# Mutating a minibinder against an HTH cro/C1-type protein

The target is an HTH cro/C1-type domain-containing protein from Bacillota.

Target sequence: MKTITQELLDGLKNADDIKAFLDLHEQDFLSQSLIDYLNELMNEKNITVAQVAKNSGIGEYVYKIFNGERNAKRDTLVAISFGMHLTFEETQLLLRIAKFAILDSRDRRDGIIIYALTHGLSIFECDDLLNNDNLITLV

Starting binder: SRAALEALDEALERQLQVVQVARHETEDEADDLEEAGELDDEIEEALEEIIQELHGQRFALRRRIERVEREIRALQ

All structures and binding effects described here are computed, and none has been measured.

## Around the target's C-terminal region

The first variant combines Leu16→Ile in the binder's helix 1 with Arg62→Lys in helix 2. Leu16 grazes the target's Phe124, and Arg62 rests against it. The pair is strongly disfavored by the calculation, so the starting design remains the incumbent, the best so far. No reliable pose emerges, leaving the cause unclear.

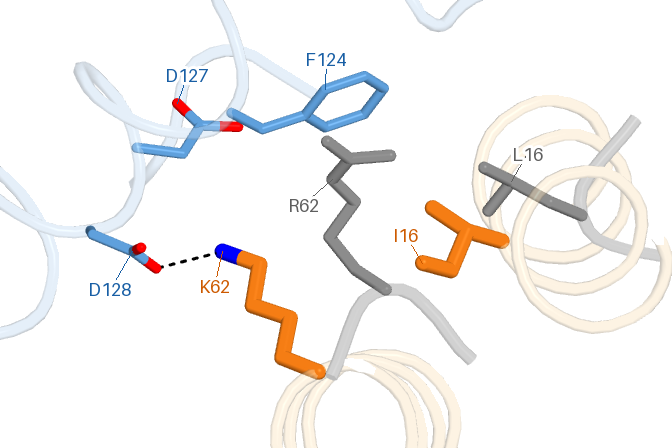
Arg62→Lys and Leu16→Ile near target Phe124, Asp127 and Asp128, with old side chains gray, new ones orange and target residues blue. Only one of the repeated predictions is pictured each time, with dashes for its possible hydrogen bonds; the description keeps to bonds found in a majority of the models.

Next come Arg23→Ile in helix 1 and Phe59→Tyr in helix 2. Arg23 lies against target Val139 and hydrogen-bonds to its backbone, while Phe59 touches target Asn131. This variant is far inferior by the score and also lacks a dependable pose. Isoleucine's side chain cannot make that hydrogen bond, but neither mutation can be singled out.

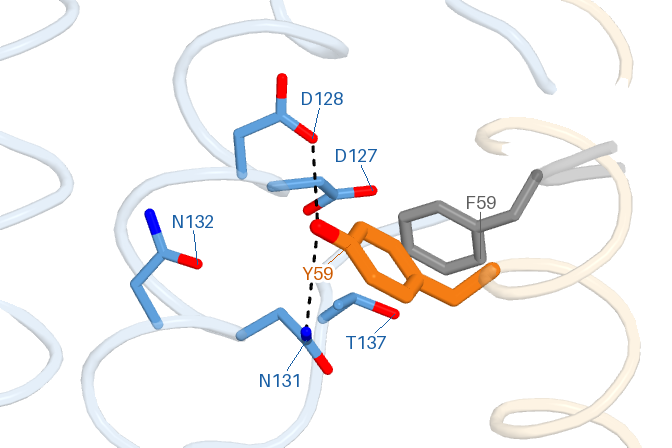
Phe59→Tyr with target Asp127, Asp128, Asn131, Asn132 and Thr137.

Glu25→Leu and Arg58→Leu replace charges on helices 1 and 2. Glu25 forms a salt bridge with target Lys64; Arg58 forms one with target Asp127 and leans on Val139. Predicted binding diminishes sharply. The model cannot place this binder with confidence, plausibly because leucine can sustain neither charge pair.

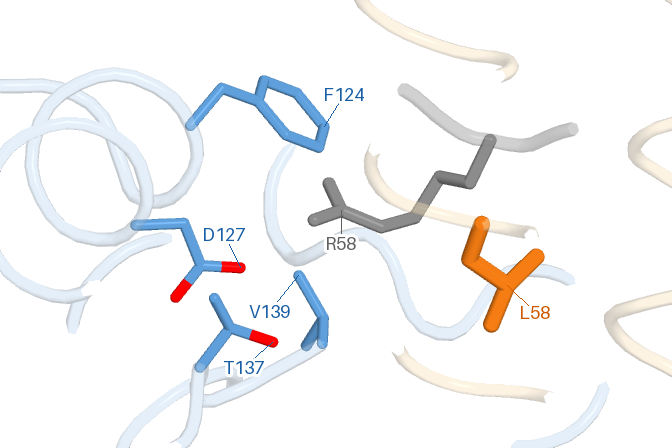
Arg58→Leu with target Phe124, Asp127, Thr137 and Val139.

## Helix 1 at the target's Glu60

Gln17→Asn shortens a side chain that sits against target Gly59 and Glu60 and hydrogen-bonds to the Glu60 backbone. The mutation is predicted to boost binding greatly, and the variant becomes the incumbent. Asn17 keeps the backbone bond and adds one to the Glu60 side chain, while binder Val21 gains contact with target Tyr61. The shorter amide probably seats this stretch better, although helix 2 gives up contacts with target Asp128 and Asn131.

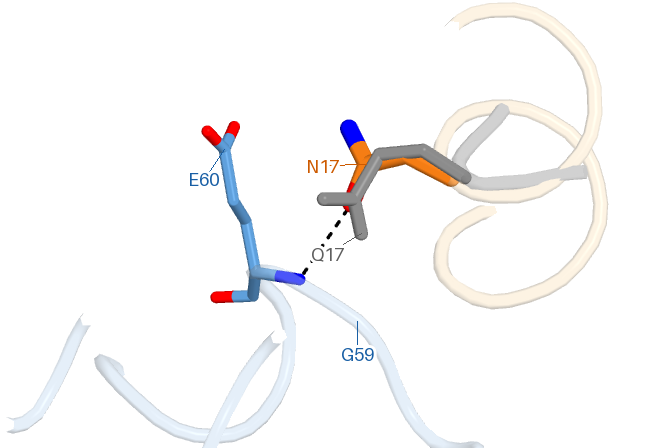
Gln17→Asn with target Gly59 and Glu60.

Asn17→Asp puts an acid at this Glu60 contact, alongside Asp32→Glu, which lengthens the helix 1 partner of target Arg70. The combination is computed to be highly unfavorable. Glu32 preserves the salt bridge. Asp17 retains the backbone bond but brings its negative charge close to Glu60, making repulsion the likelier explanation, though the pairing prevents certainty.

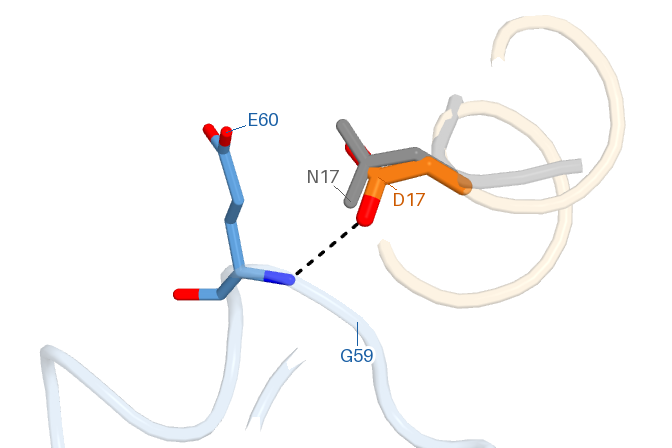
Asn17→Asp with target Gly59 and Glu60.

## Helix 2 and the target's tail

His55→Leu changes a helix 2 residue that, in the incumbent, only brushes target Thr137 and Val139. It is predicted to be neutral and is not kept. Leu55 just reaches Val139, suggesting that one marginal contact has replaced another. Elsewhere, binder Glu27 gains a salt bridge to target Lys73, and Arg23 loses its bond to the Val139 backbone.

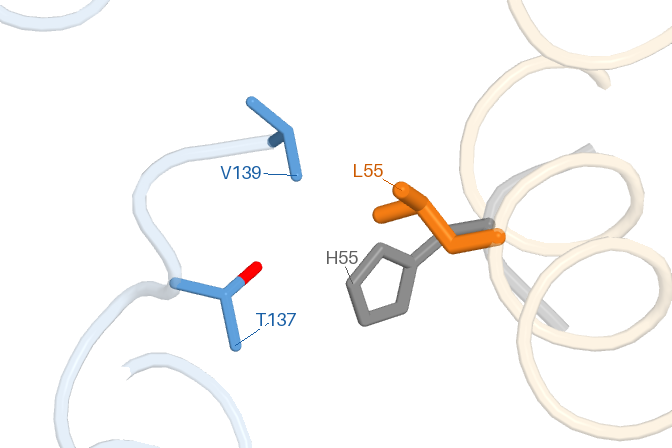
His55→Leu with target Thr137 and Val139.

Arg58→Val alters the binder's partner for target Asp127, this time alone. The calculation disfavors it heavily. Val58 makes only glancing contact with target Val139, the salt bridge is gone, and binder Gln20 and Arg23 each lose a hydrogen bond to the target backbone. The long, positive side chain seems to help hold the wider interface in place.

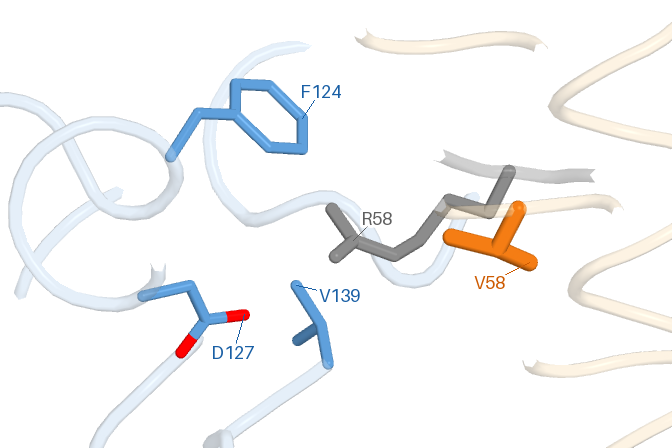
Arg58→Val with target Phe124, Asp127 and Val139.

## Helix 1 along the target's loops

Gln20→Arg is paired with Phe59→Tyr. Gln20 lies along the target's Gly57–Ile58–Gly59 loop, hydrogen-bonding to both glycine backbones, while Phe59 now skims target Asp128. By the score, the result is much inferior. Arg20 reaches target Phe124 but lets go of Gly59, and Tyr59 scarcely meets target Asn131. Arginine may suit this uncharged loop poorly, but Tyr59 appeared in an earlier disfavored pair and could be responsible.

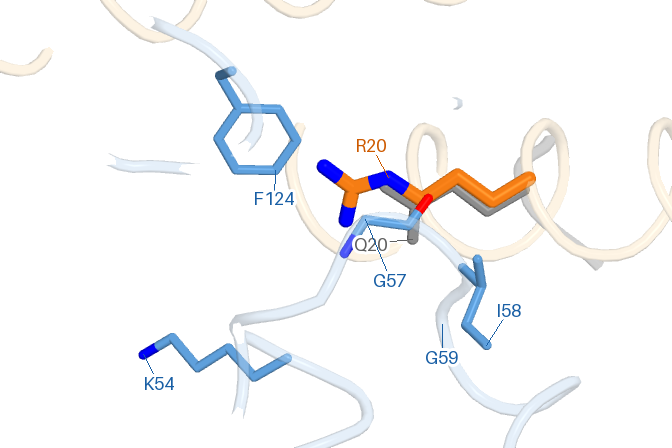
Gln20→Arg with target Lys54, Gly57, Ile58, Gly59 and Phe124.

Asp32→Arg reverses the charge of a residue that forms a salt bridge with target Arg70. This is predicted to be severely deleterious. Arg32 finds no lasting partner, and binder Asp28 stops packing against Arg70. A positive side chain presumably turns an attraction into a repulsion here.

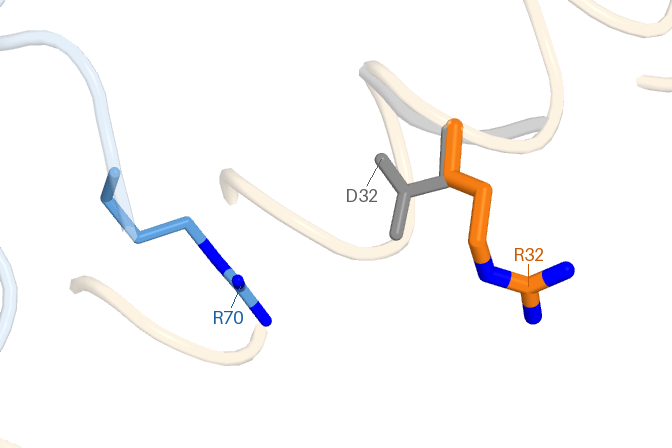
Asp32→Arg with target Arg70.

Glu27→Leu in helix 1 and Phe59→Ala in helix 2 alter residues in faint contact with target Lys73 and Asp128, respectively. Together they are computed to be unfavorable. Neither replacement touches the target consistently, and binder Arg23 loses its hydrogen bond to target Val139. These small changes do not reveal which mutation matters.

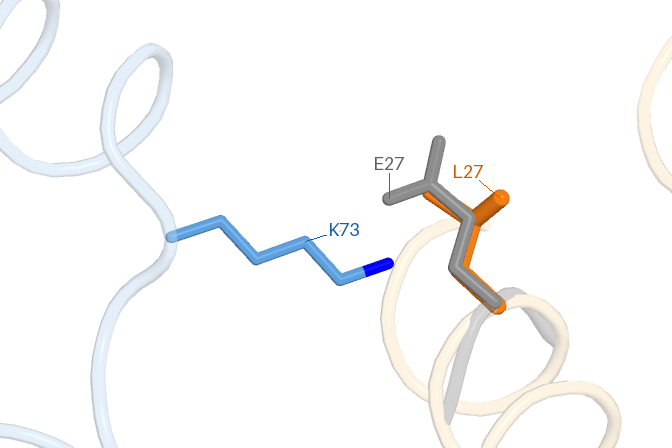
Glu27→Leu with target Lys73.

Gln20→Ala and His24→Gln change adjacent turns of helix 1. Gln20 bonds to the target's glycine loop, and His24 rests on target Ile58 and Tyr61. The calculation favors this variant, which takes over as incumbent. Ala20 gives up the hydrogen bonds but still touches Ile58, Gln24 keeps both of histidine's partners, and binder Arg63 regains a salt bridge with target Asp128. Burying a polar group costs it its contact with water, so Gln20's bonds may have been worth little overall. The credit belongs to the pair.

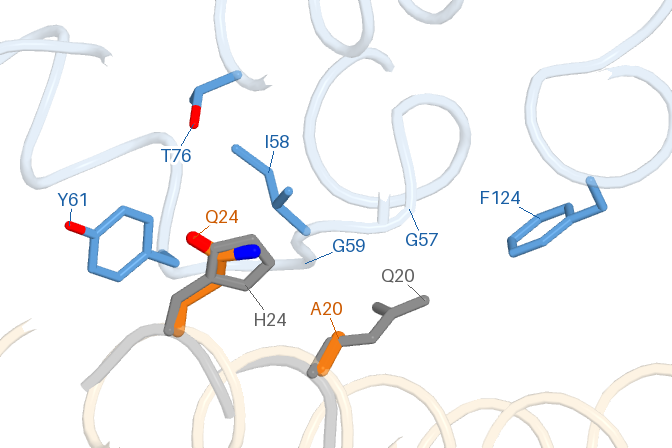
Gln20→Ala and His24→Gln with target Gly57, Ile58, Gly59, Tyr61, Thr76 and Phe124.

## The edges of the interface

Glu27→Lys is combined with His55→Leu. Glu27 has only fleeting contact with target Lys73, and His55 now sits against target Thr137. The pair is predicted to be beneficial, and both mutations enter the incumbent. Leu55 stays on Thr137, Lys27 has no stable target contact, and binder Arg58 and Phe59 settle against target Asp127 and Asp128, respectively. Leu55 alone was neutral in an earlier background, which hints at a role for Lys27, but its contacts offer no explanation.

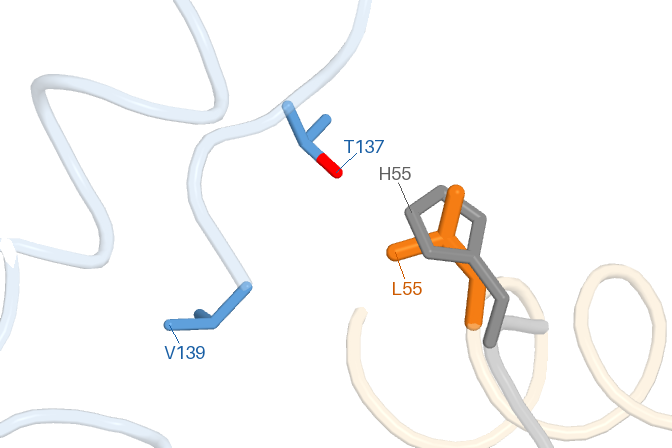
His55→Leu with target Thr137 and Val139.

## The face of helix 1

Ala20→Met enlarges the residue resting on target Ile58. The score is essentially unchanged, and Ala20 stays. Met20 spreads over target Gly57, Ile58, Gly59 and Phe124, but binder Leu16 loses its contact with Phe124. The site evidently has room for a flexible nonpolar chain, whose gains may be offset by its neighbor's loss.

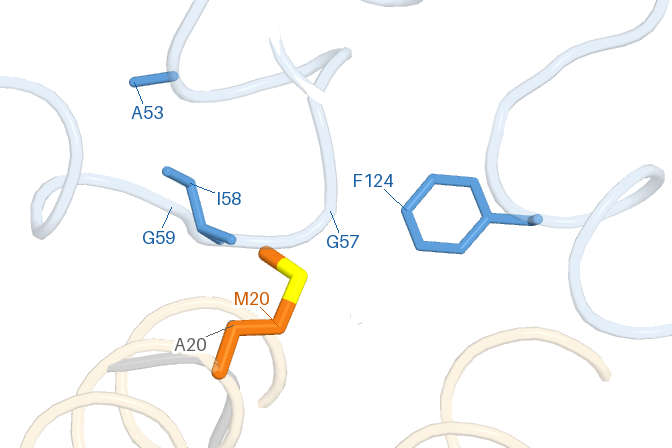
Ala20→Met with target Ala53, Gly57, Ile58, Gly59 and Phe124.

Asn17→His and Asp31→Tyr place rings near either end of the helix 1 contact surface. Asn17 hydrogen-bonds to the backbone of target Glu60, and Asp31 pairs with target Lys73. The variant is predicted to diminish binding greatly. The binder shifts position: His17 only grazes target Lys54, Tyr31 lies against target Arg70, and binder Val21 leaves target Glu60 and Tyr61. Losing polar anchors at both ends probably lets the helix slip.

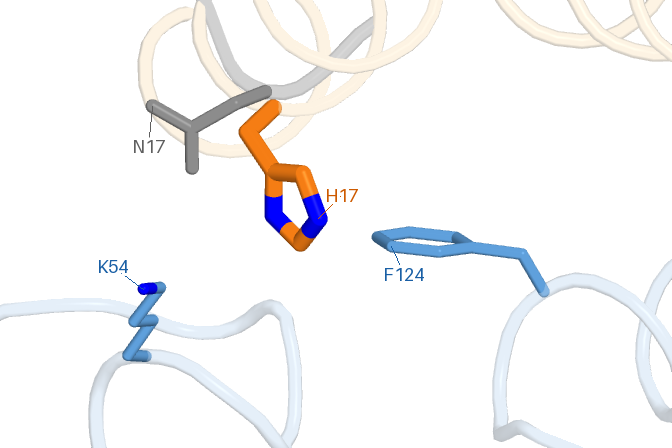
Asn17→His with target Lys54 and Phe124, the old binder overlaid on the new pose.

Val21→Glu and Glu25→Asp follow. Val21 nestles against target Glu60 and Tyr61, and Glu25 pairs with target Lys64. The variant is inferior by the score. Both replacements keep these partners, yet binder Asn17 detaches from Glu60. An added acid beside Glu60, or a shorter reach to Lys64, may displace the helix.

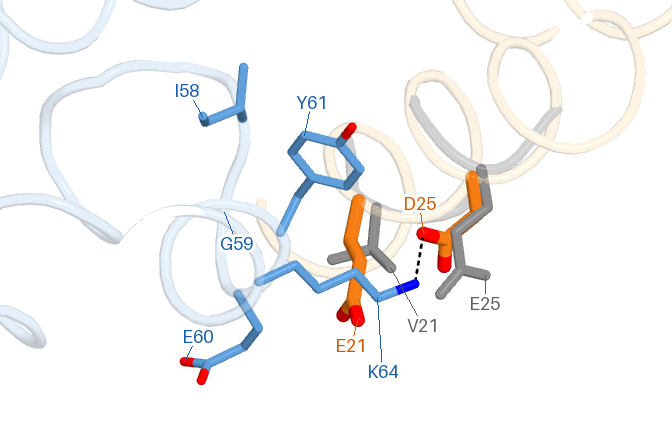
Val21→Glu and Glu25→Asp with target Ile58, Gly59, Glu60, Tyr61 and Lys64.

## Helix 2 at the target's Asp127

Arg58→Tyr replaces a residue that now packs against target Phe124 and Asp127 while forming a salt bridge with the latter. It is computed to be strongly unfavorable. Tyr58 keeps the Phe124 contact but loses the bridge, and binder Leu16 and Arg23 cease packing on target Phe124 and Val139, respectively. Since valine was also disfavored, the missing charge is a likelier cause than size.

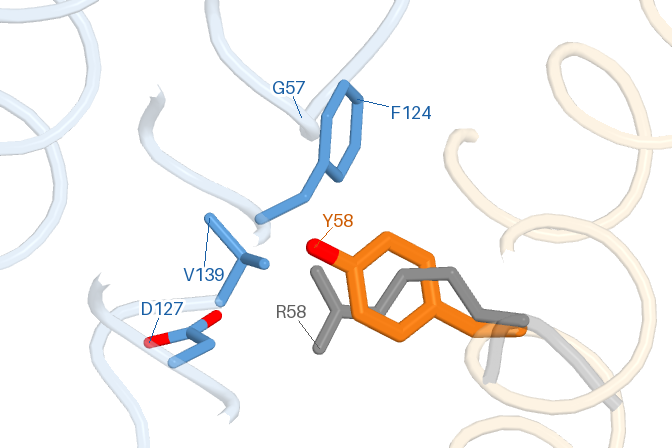
Arg58→Tyr with target Gly57, Phe124, Asp127 and Val139.

## What the target wants from a binder

The best design carries Gln17→Asn, Gln20→Ala, His24→Gln, Glu27→Lys and His55→Leu. It is far superior to the start by the score, and its interface is modelled with confidence.

Final binder: SRAALEALDEALERQLNVVAVARQETKDEADDLEEAGELDDEIEEALEEIIQELLGQRFALRRRIERVEREIRALQ

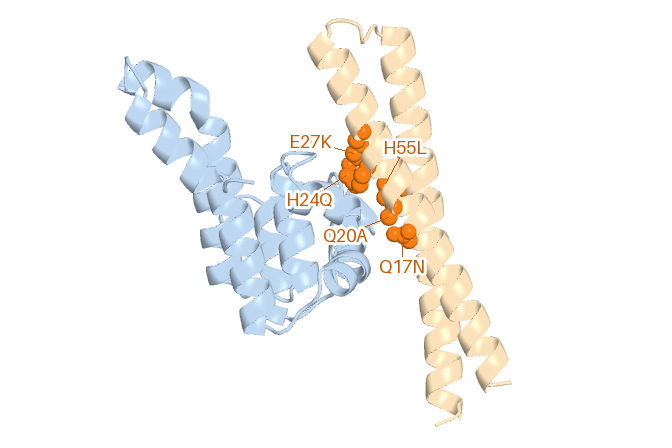
The final complex, with the target pale blue, the binder pale orange and side chains that differ from the start as orange spheres.

The clearest preferences, each seen in a single mutation, are at binder positions 17, 32 and 58. The predictions favor a short, neutral amide at 17 against target Glu60, an acid at 32 facing target Arg70, and arginine at 58 reaching target Asp127.

Along helix 1, they favor Ala20 together with Gln24 over target Ile58 and Tyr61, with Val21 alongside; methionine at 20 is tolerated but adds nothing. The acids Glu25, Asp28 and Asp31 meet target Lys64, Arg70 and Lys73. Toward the target's C-terminus, binder Leu16 and Arg62 cover Phe124, Arg23 holds Val139, and Phe59 and Arg63 meet Asp128, though none of these was tested alone. Lys27 and Leu55 are favored as a pair.

The predictions argue against uncharged residues at 58, a positive charge at 32 and, on the evidence of paired mutations, new acids near target Glu60 or rings at 17 and 31.